# Reading a minibinder's interface with a PadR family regulator

The surface this minibinder covers is mostly helical, with exposed leucine, methionine and phenylalanine side chains among polar and charged neighbours. It belongs to a PadR family transcriptional regulator from the Parcubacteria group. All structures and binding changes described here are computed, not measured.

Target sequence: MEPIERFKNSFQEGNLWIYILSLGREVEVKERDVTRLIFEKFGFLPNNLMVKTVLFRLKNDGYISKEKFAGEKAYKTTPKGIEELKKMKSIVDETMEKIC

Starting binder, 94 residues: SDDDIDYTLDELSDRLEDSAYFNVDMIEKWMSENGMDKEFKAFLDRLQKETGGDAVKQARILIKFMEKHMIKDKDVRKVIKKAKRILKQYLAKQ

Computed backbone of the complex, before any changes:
């Protein structure tokens, strides 16, 4: 496996929380739509069971809220989740400044 | 829905699904600690293919995996006991 492919796998499916938190920043998101929305918006198709597991983990840790949208399970990213994305962005920005 | 029975089955179904997600999380951690990240991905893909997302089939496979490979961990034994209890409760209500 080439180094860039290892990086893509880790950055994408290895860190699904990034994309789940991003989707729910400003709107409520139906949980059943997440896998499709990740593919449409970010260009990779995660394993659906892994998506559901990460949603469960993020809810339990308070990074997303449990919601109902049109009678279906939904979520929205909490202020704690938004702060986590900001921390990730800062790490990425600092790292890129040093690399490039 | 109009029916209290549907609501009660829905709660047990949710608990069974949540139990499965918790178990997957534990298995992922154990496999990662043992350098088995590729094997974990293959395990999840096989689990989905073999069960078709069926909650009972998923529960049985996850419990069996933890019993076979992870039984020496005290916290894992508590999780297995809880998962079996939830599965038993769900099956009794069907």
């Amino acid at each position: 496996m080439e180094p860039i492919e290892r990086f893509k796998n880790s950055f994408q499916e290895g860190n699904l929380w990034i994309y789940i938190l991003s989707l729910g920043r400003e709107v409520e998101v139906k949980e059943r739509d997440v896998t499709r929305l990740i593919f449409e918006k970010f260009g990779f198709l995660p394993n659906n069971l892994m998506v559901k597991t990460v949603l469960f983990r993020l809810k339990n840790d308070g990074y997303i809220s449990k919601e109902k949208f049109a009678g279906e399970k939904a979520y929205k990213t909490t202020p704690k989740g938004i702060e986590e994305l900001k921390k990730m962005k800062s790490i990425v920005d600092e790292t890129m400044e040093k690399i490039c | 829905s109009d029916d209290d029975i549907d609501y009660t089955l829905d709660e047990l179904s949710d608990r069974l699904e949540d139990s499965a997600y918790f178990n997957v999380d534990m298995i992922e951690k154990w496999m990662s600690e043992n350098g088995m990240d590729k094997e974990f991905k293959a395990f999840l893909d096989r689990l989905q293919k073999e069960t078709g997302g069926d909650a009972v089939k998923q529960a049985r496979i996850l419990i069996k995996f933890m019993e076979k490979h992870m039984i020496k961990d005290k916290d894992v034994r508590k999780v297995i006991k809880k998962a079996k209890r939830i599965l038993k409760q769900y099956l009794a209500k069907q």

The binder's first helix lies against the target's Leu49, Lys52, Thr53 and Phe56 and forms salt bridges with Arg57 and Lys73. Its second helix meets the target's Glu13, Asn47, Leu49 and Met50. Each candidate is built on, and compared with, the best design so far, called the template.

## D14Q/D18P

The D14Q/D18P change seems to hurt predicted binding badly. In the template's first helix, Asp14 pairs with target Lys73 and Asp18 rests on target Phe56. The candidate cannot be placed reliably. Lost charge or a proline-distorted helix could be responsible.

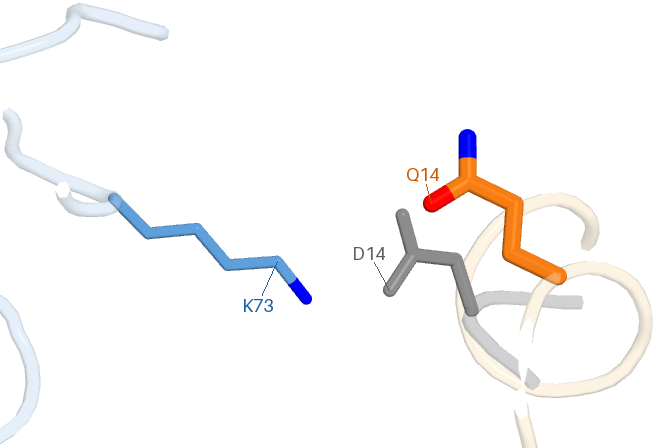
D14Q beside target Lys73, overlaid on the template's pose, with the old side chain gray, the new one orange and target residues blue. The close-ups each come from a single predicted structure, whose polar contacts are dashed; the discussion ignores those that don't recur across predictions.

## K41I

What K41I does to modelled binding is weaken it sharply. Lys41, on the binder's second helix, forms a salt bridge with target Glu13. Isoleucine cannot, which may explain why no dependable pose emerges.

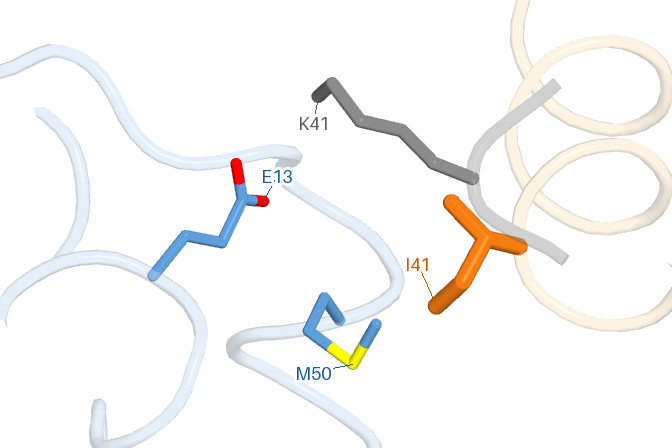
K41I with target Glu13 and Met50.

## V24T/D25Q/E28V

The V24T/D25Q/E28V candidate is classed, by prediction, as strongly affinity-reducing. Binder Val24, against target Leu49 and Thr53, becomes more polar, while both acids paired with target Arg57 disappear. The resulting pose is uncertain, and the effects cannot be separated.

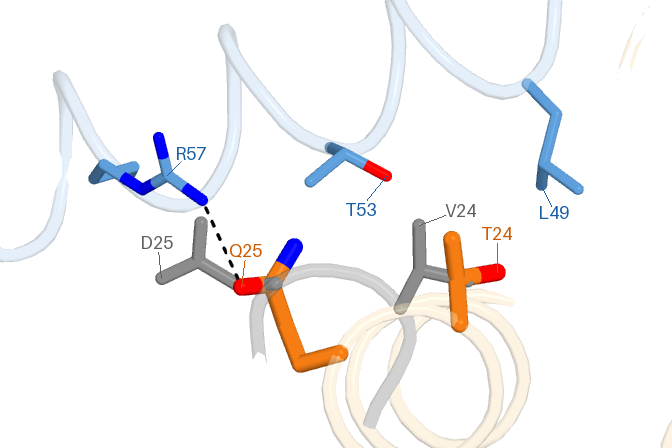
D25Q and V24T with target Leu49, Thr53 and Arg57.

## E28K/F40V/D45H

Honestly, E28K/F40V/D45H looks like a long step backward in predicted binding. It reverses a charge facing target Arg57, shrinks the side chain covering Met50 and replaces a hydrogen-bond partner of Asn47. Any of these might matter, but there is no trustworthy complex to inspect.

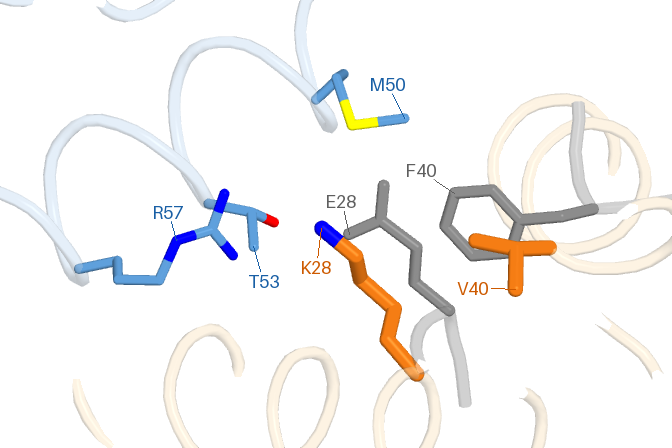
E28K and F40V with target Met50, Thr53 and Arg57.

## L47V

The L47V candidate's predicted grip is tighter than before. Both leucine and valine at this second-helix position touch target Leu49. The shorter side chain may fit more comfortably, though the contacts do not explain the gain. This candidate becomes the template.

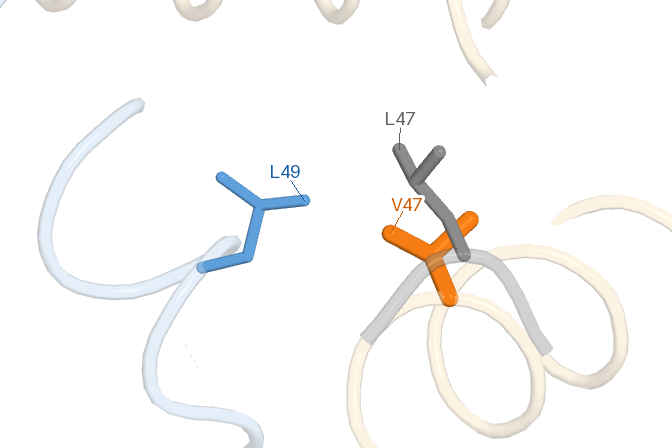
L47V with target Leu49.

## D14W/L44S

The D14W/L44S change seems to do nothing much to computed binding. Binder Trp14 leans on target Lys73 in place of a salt bridge. Binder Ser44 keeps target Asn47 and Met50 but loses Leu49, while binder Gln48 picks up Asn47 and Leu49. Gains may offset losses, and the template stays.

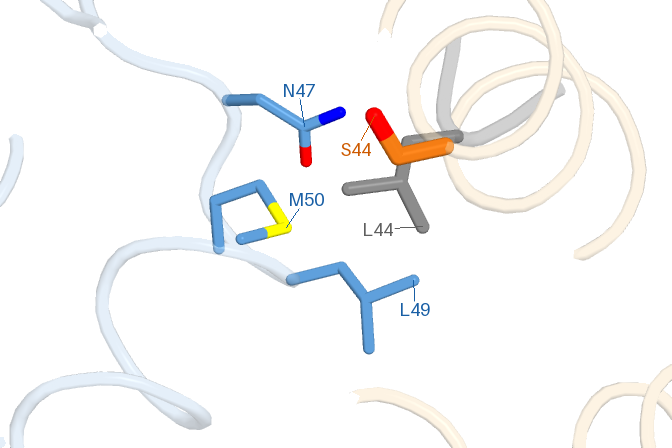
L44S with target Asn47, Leu49 and Met50.

## L44V/V79A

What L44V/V79A does to predicted binding is strengthen it. Binder Val44 preserves the backbone hydrogen bond to target Asn47 and the packing against Leu49 and Met50, and binder Gln48 gains a hydrogen bond to Leu49's backbone. Position 79, in the binder's fourth helix, makes no lasting contact before or after. Neither substitution can be credited alone, and both are carried forward.

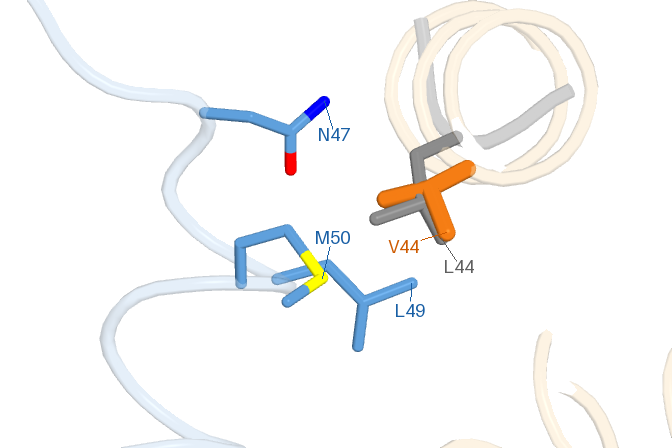
L44V with target Asn47, Leu49 and Met50.

## D45S

For D45S, the computed classification is affinity-neutral. Binder Asp45 hydrogen-bonds to target Asn47, whereas serine only grazes it, and the backbone bond from binder Val44 also goes. These bonds appear dispensable here. The template keeps Asp45.

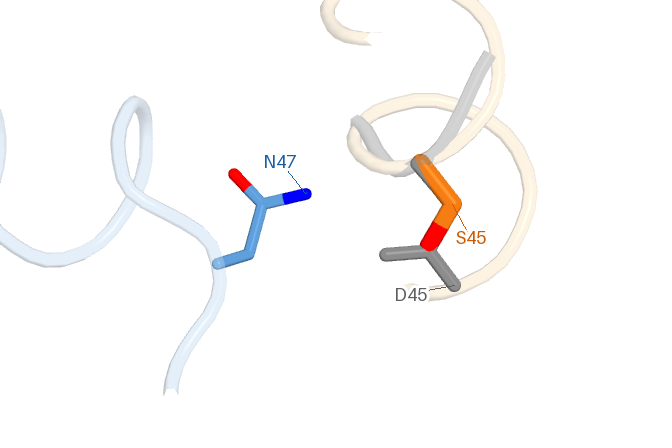
D45S with target Asn47.

## A20V/F22L

The A20V/F22L candidate looks like an improvement in modelled affinity. In the binder's first helix, Val20 just reaches target Leu49, where alanine had no steady contact, and Leu22 sits on target Phe56 as phenylalanine did. Such small differences leave the cause unclear. Both substitutions enter the template.

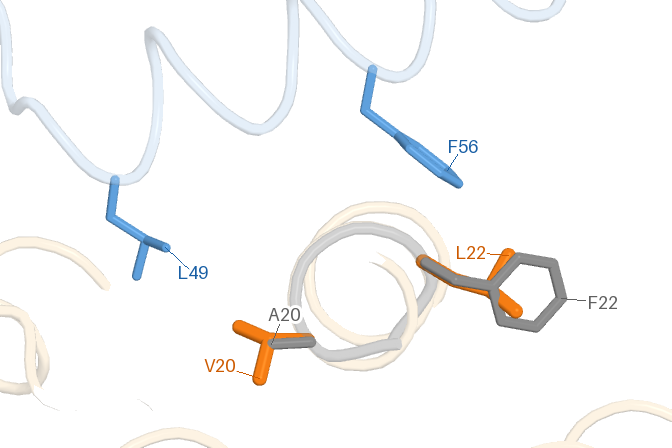
F22L and A20V with target Leu49 and Phe56.

## D14E

With D14E, the expected grip is no tighter or looser than before. The longer acid pairs with target Lys66 instead of Lys73, apparently an even exchange. The template retains Asp14.

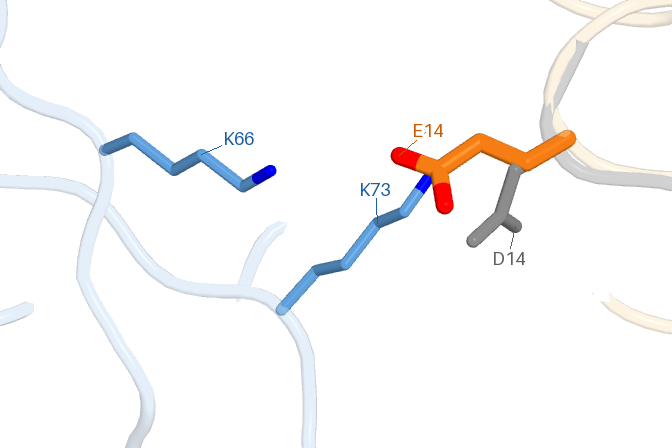
D14E with target Lys66 and Lys73.

## F40H/Q48V

The F40H/Q48V change seems to hurt predicted binding. Binder His40 still meets target Met50, but with a more polar ring. Binder Val48 touches target Leu49 but gives up glutamine's hydrogen bond to that residue's backbone and its contact with Asn47. Nearby, binder Val44 trades its Asn47 bond for Leu49 packing, and binder Val47 loses Leu49. Either substitution could be the cause, and neither is kept.

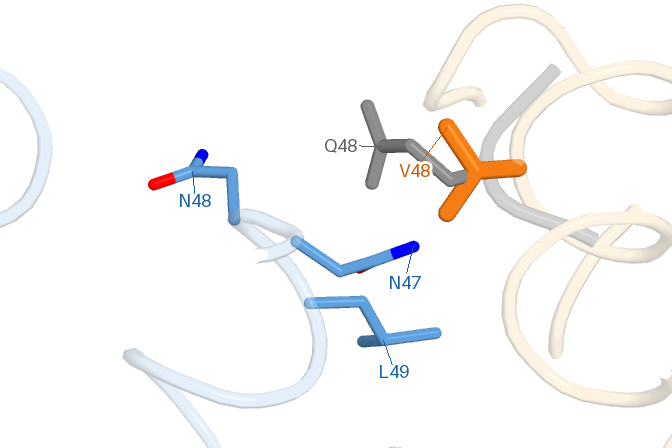
Q48V with target Asn47, Asn48 and Leu49.

## L22F/D25L/I71G

What L22F/D25L/I71G does to computed binding is strengthen it. Binder Leu25 replaces a salt bridge to target Arg57 with packing across Thr53, Phe56 and Arg57, and binder Glu28 loses its bridge too. The restored binder Phe22 stays on Phe56, while loop position 71 has no steady target contact either way. Broader nonpolar coverage is a plausible explanation, although D25L is not tested alone. All three substitutions are carried forward.

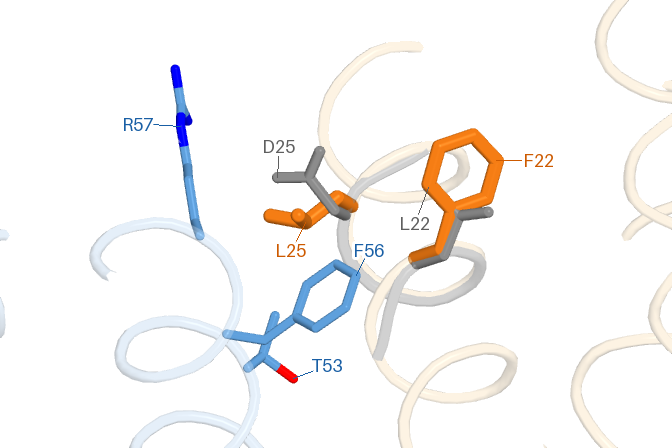
D25L and L22F with target Thr53, Phe56 and Arg57.

## Y21W/Q58Y

Prediction classes Y21W/Q58Y as strongly affinity-reducing. Binder Trp21 keeps target Leu49, Lys52 and Phe56 but loses Thr53, and Tyr58, in the binder's third helix, presses on Leu49 where glutamine only brushed it. Binder Val24 loses Leu49 and Val44 its bond to Asn47, although Glu28 regains Arg57. The larger rings may crowd their neighbours. The template stands.

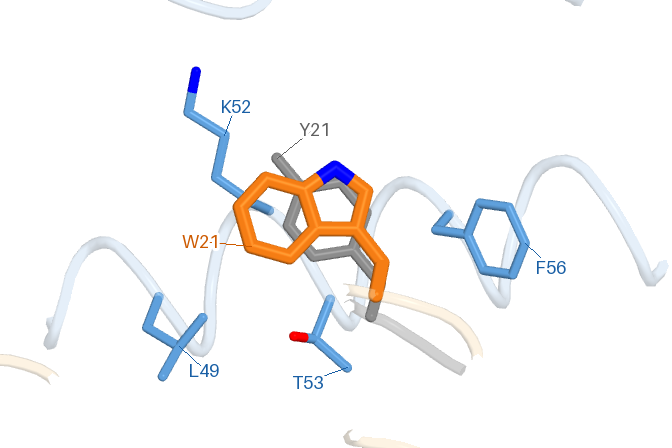
Y21W with target Leu49, Lys52, Thr53 and Phe56.

## Q48E

Honestly, Q48E looks like a wash for predicted affinity. Glutamate only skims target Asn47, Asn48 and Leu49, without glutamine's hydrogen bond, and binder Val44 slips off Leu49. That hydrogen bond therefore seems inessential, though Gln48 stays in the template.

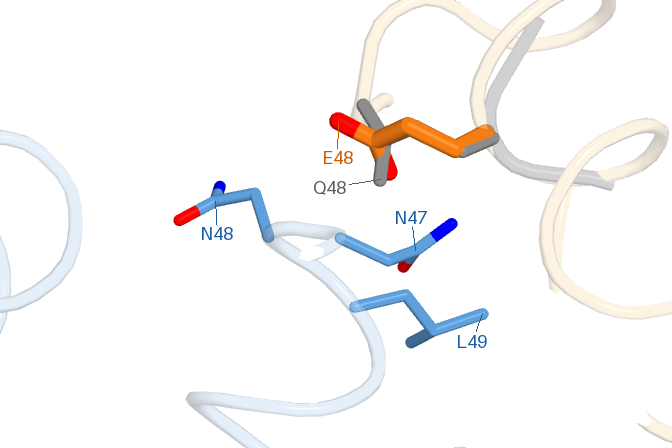
Q48E with target Asn47, Asn48 and Leu49.

## L25K

The L25K candidate's modelled grip is looser than before. Lysine still touches target Arg57 but abandons Thr53 and Phe56, and it sets one positive charge beside another. Repulsion and lost packing probably both contribute, and Leu25 remains.

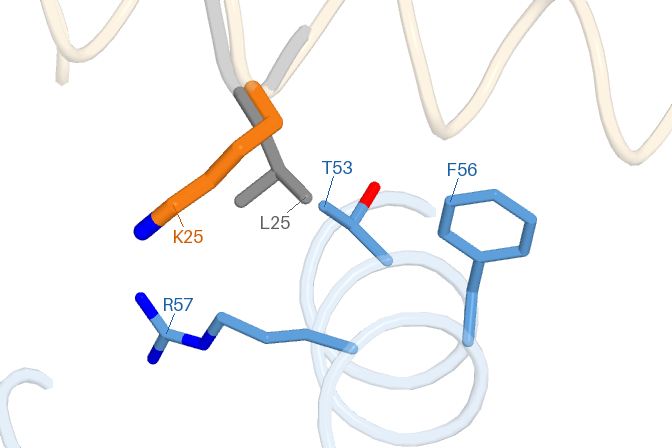
L25K with target Thr53, Phe56 and Arg57.

## F40A/Q48L

The F40A/Q48L change seems to hurt computed binding severely. Alanine removes the ring covering target Met50, and leucine cannot reproduce glutamine's hydrogen bond to target Leu49. Since Q48E is tolerated, suspicion leans toward the missing ring, but without a reliable pose this remains a guess. Neither substitution is kept.

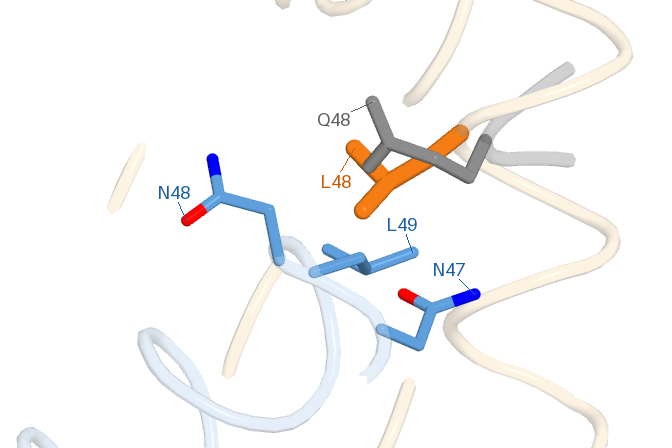
Q48L overlaid on the template's pose, with target Asn47, Asn48 and Leu49.

## D14Y/Y21W/V44Y

What D14Y/Y21W/V44Y does to predicted binding is weaken it greatly. Larger aromatics replace the acid facing target Lys73, the tyrosine spanning Leu49 to Phe56 and the valine against Leu49 and Met50. Crowding is plausible, but the candidate finds no convincing placement and is set aside.

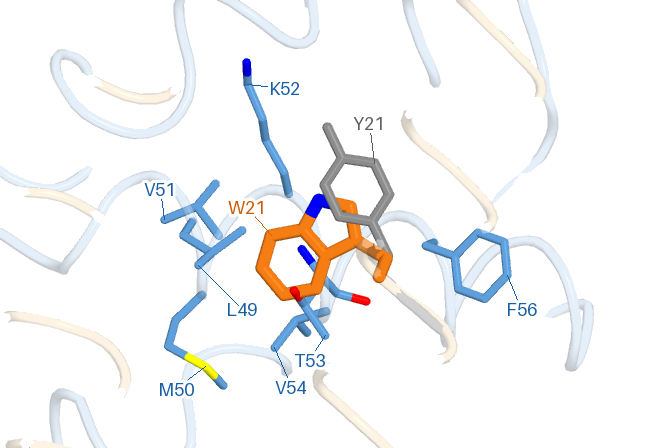
Y21W overlaid on the template's pose, with target Leu49 through Val54 and Phe56.

## L25F/D45S

For L25F/D45S, the computed classification is affinity-reducing. Binder Phe25 touches target Arg57 but misses Thr53 and Phe56, and the hydrogen bonds from binder positions 44 and 45 to target Asn47 vanish again. Because D45S alone is neutral on an earlier template, a poorly fitting ring is the likelier cause. The template is unchanged.

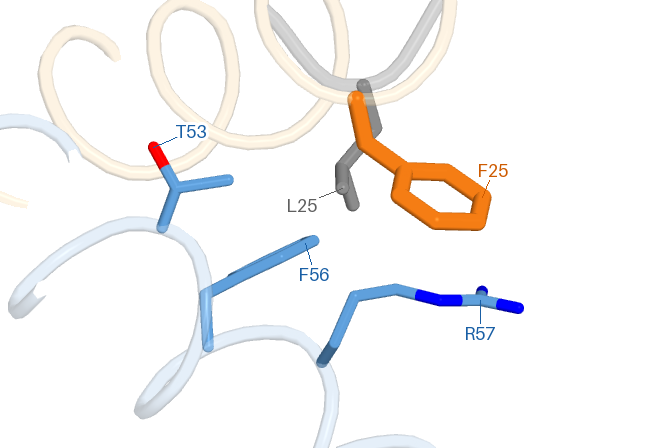
L25F with target Thr53, Phe56 and Arg57.

## Y21S

The Y21S candidate looks like a wash in modelled binding. Serine keeps target Thr53 and Phe56 while releasing Leu49 and Lys52. A new salt bridge from binder Glu17 to Lys52 may compensate, even as binder Asp45 nears the like-charged target Glu13. Tyr21 is retained.

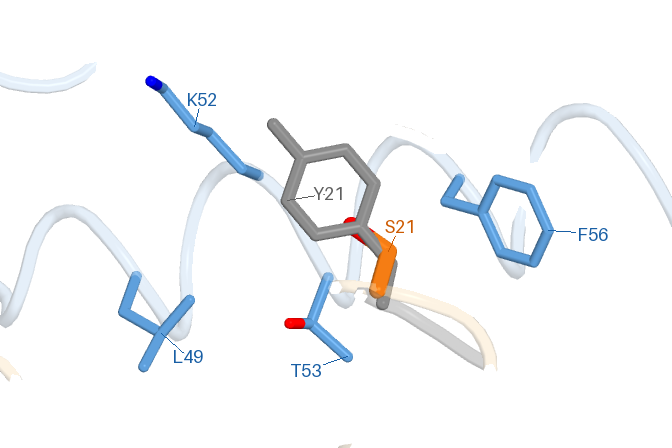
Y21S with target Leu49, Lys52, Thr53 and Phe56.

## What this target wants from a binder

The best design overall carries A20V/D25L/L44V/L47V/I71G/V79A and is predicted to bind far better than the start.

Final sequence: SDDDIDYTLDELSDRLEDSVYFNVLMIEKWMSENGMDKEFKAFVDRVQKETGGDAVKQARILIKFMEKHMGKDKDVRKAIKKAKRILKQYLAKQ

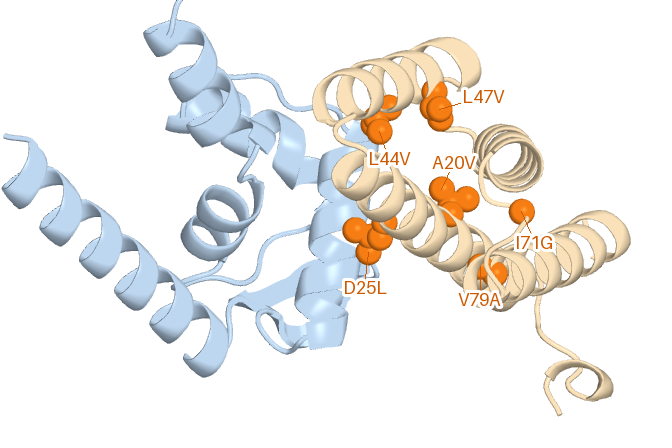
The final complex, with the target pale blue, the binder pale orange and side chains that differ from the start as orange spheres.

On the binder's first helix, the predictions favor packing against target Leu49, Thr53 and Phe56, supplied by Tyr21, Phe22, Val24 and Leu25. Leucine suits position 25 better than lysine and probably better than phenylalanine. Position 21 tolerates serine, and position 14 accepts either acid facing the target's lysines.

On the second helix, they favor compact hydrophobic side chains against target Leu49 and Met50: valine at 47, probably valine at 44, and a retained Phe40. Binder Lys41, opposite target Glu13, is worth preserving, whereas the hydrogen bonds from positions 45 and 48 appear negotiable.

The predictions argue against a positive charge beside target Arg57. With less certainty, because these substitutions come in combinations, they also disfavor proline within the first helix, tryptophan at 21 and small or polar replacements for Phe40.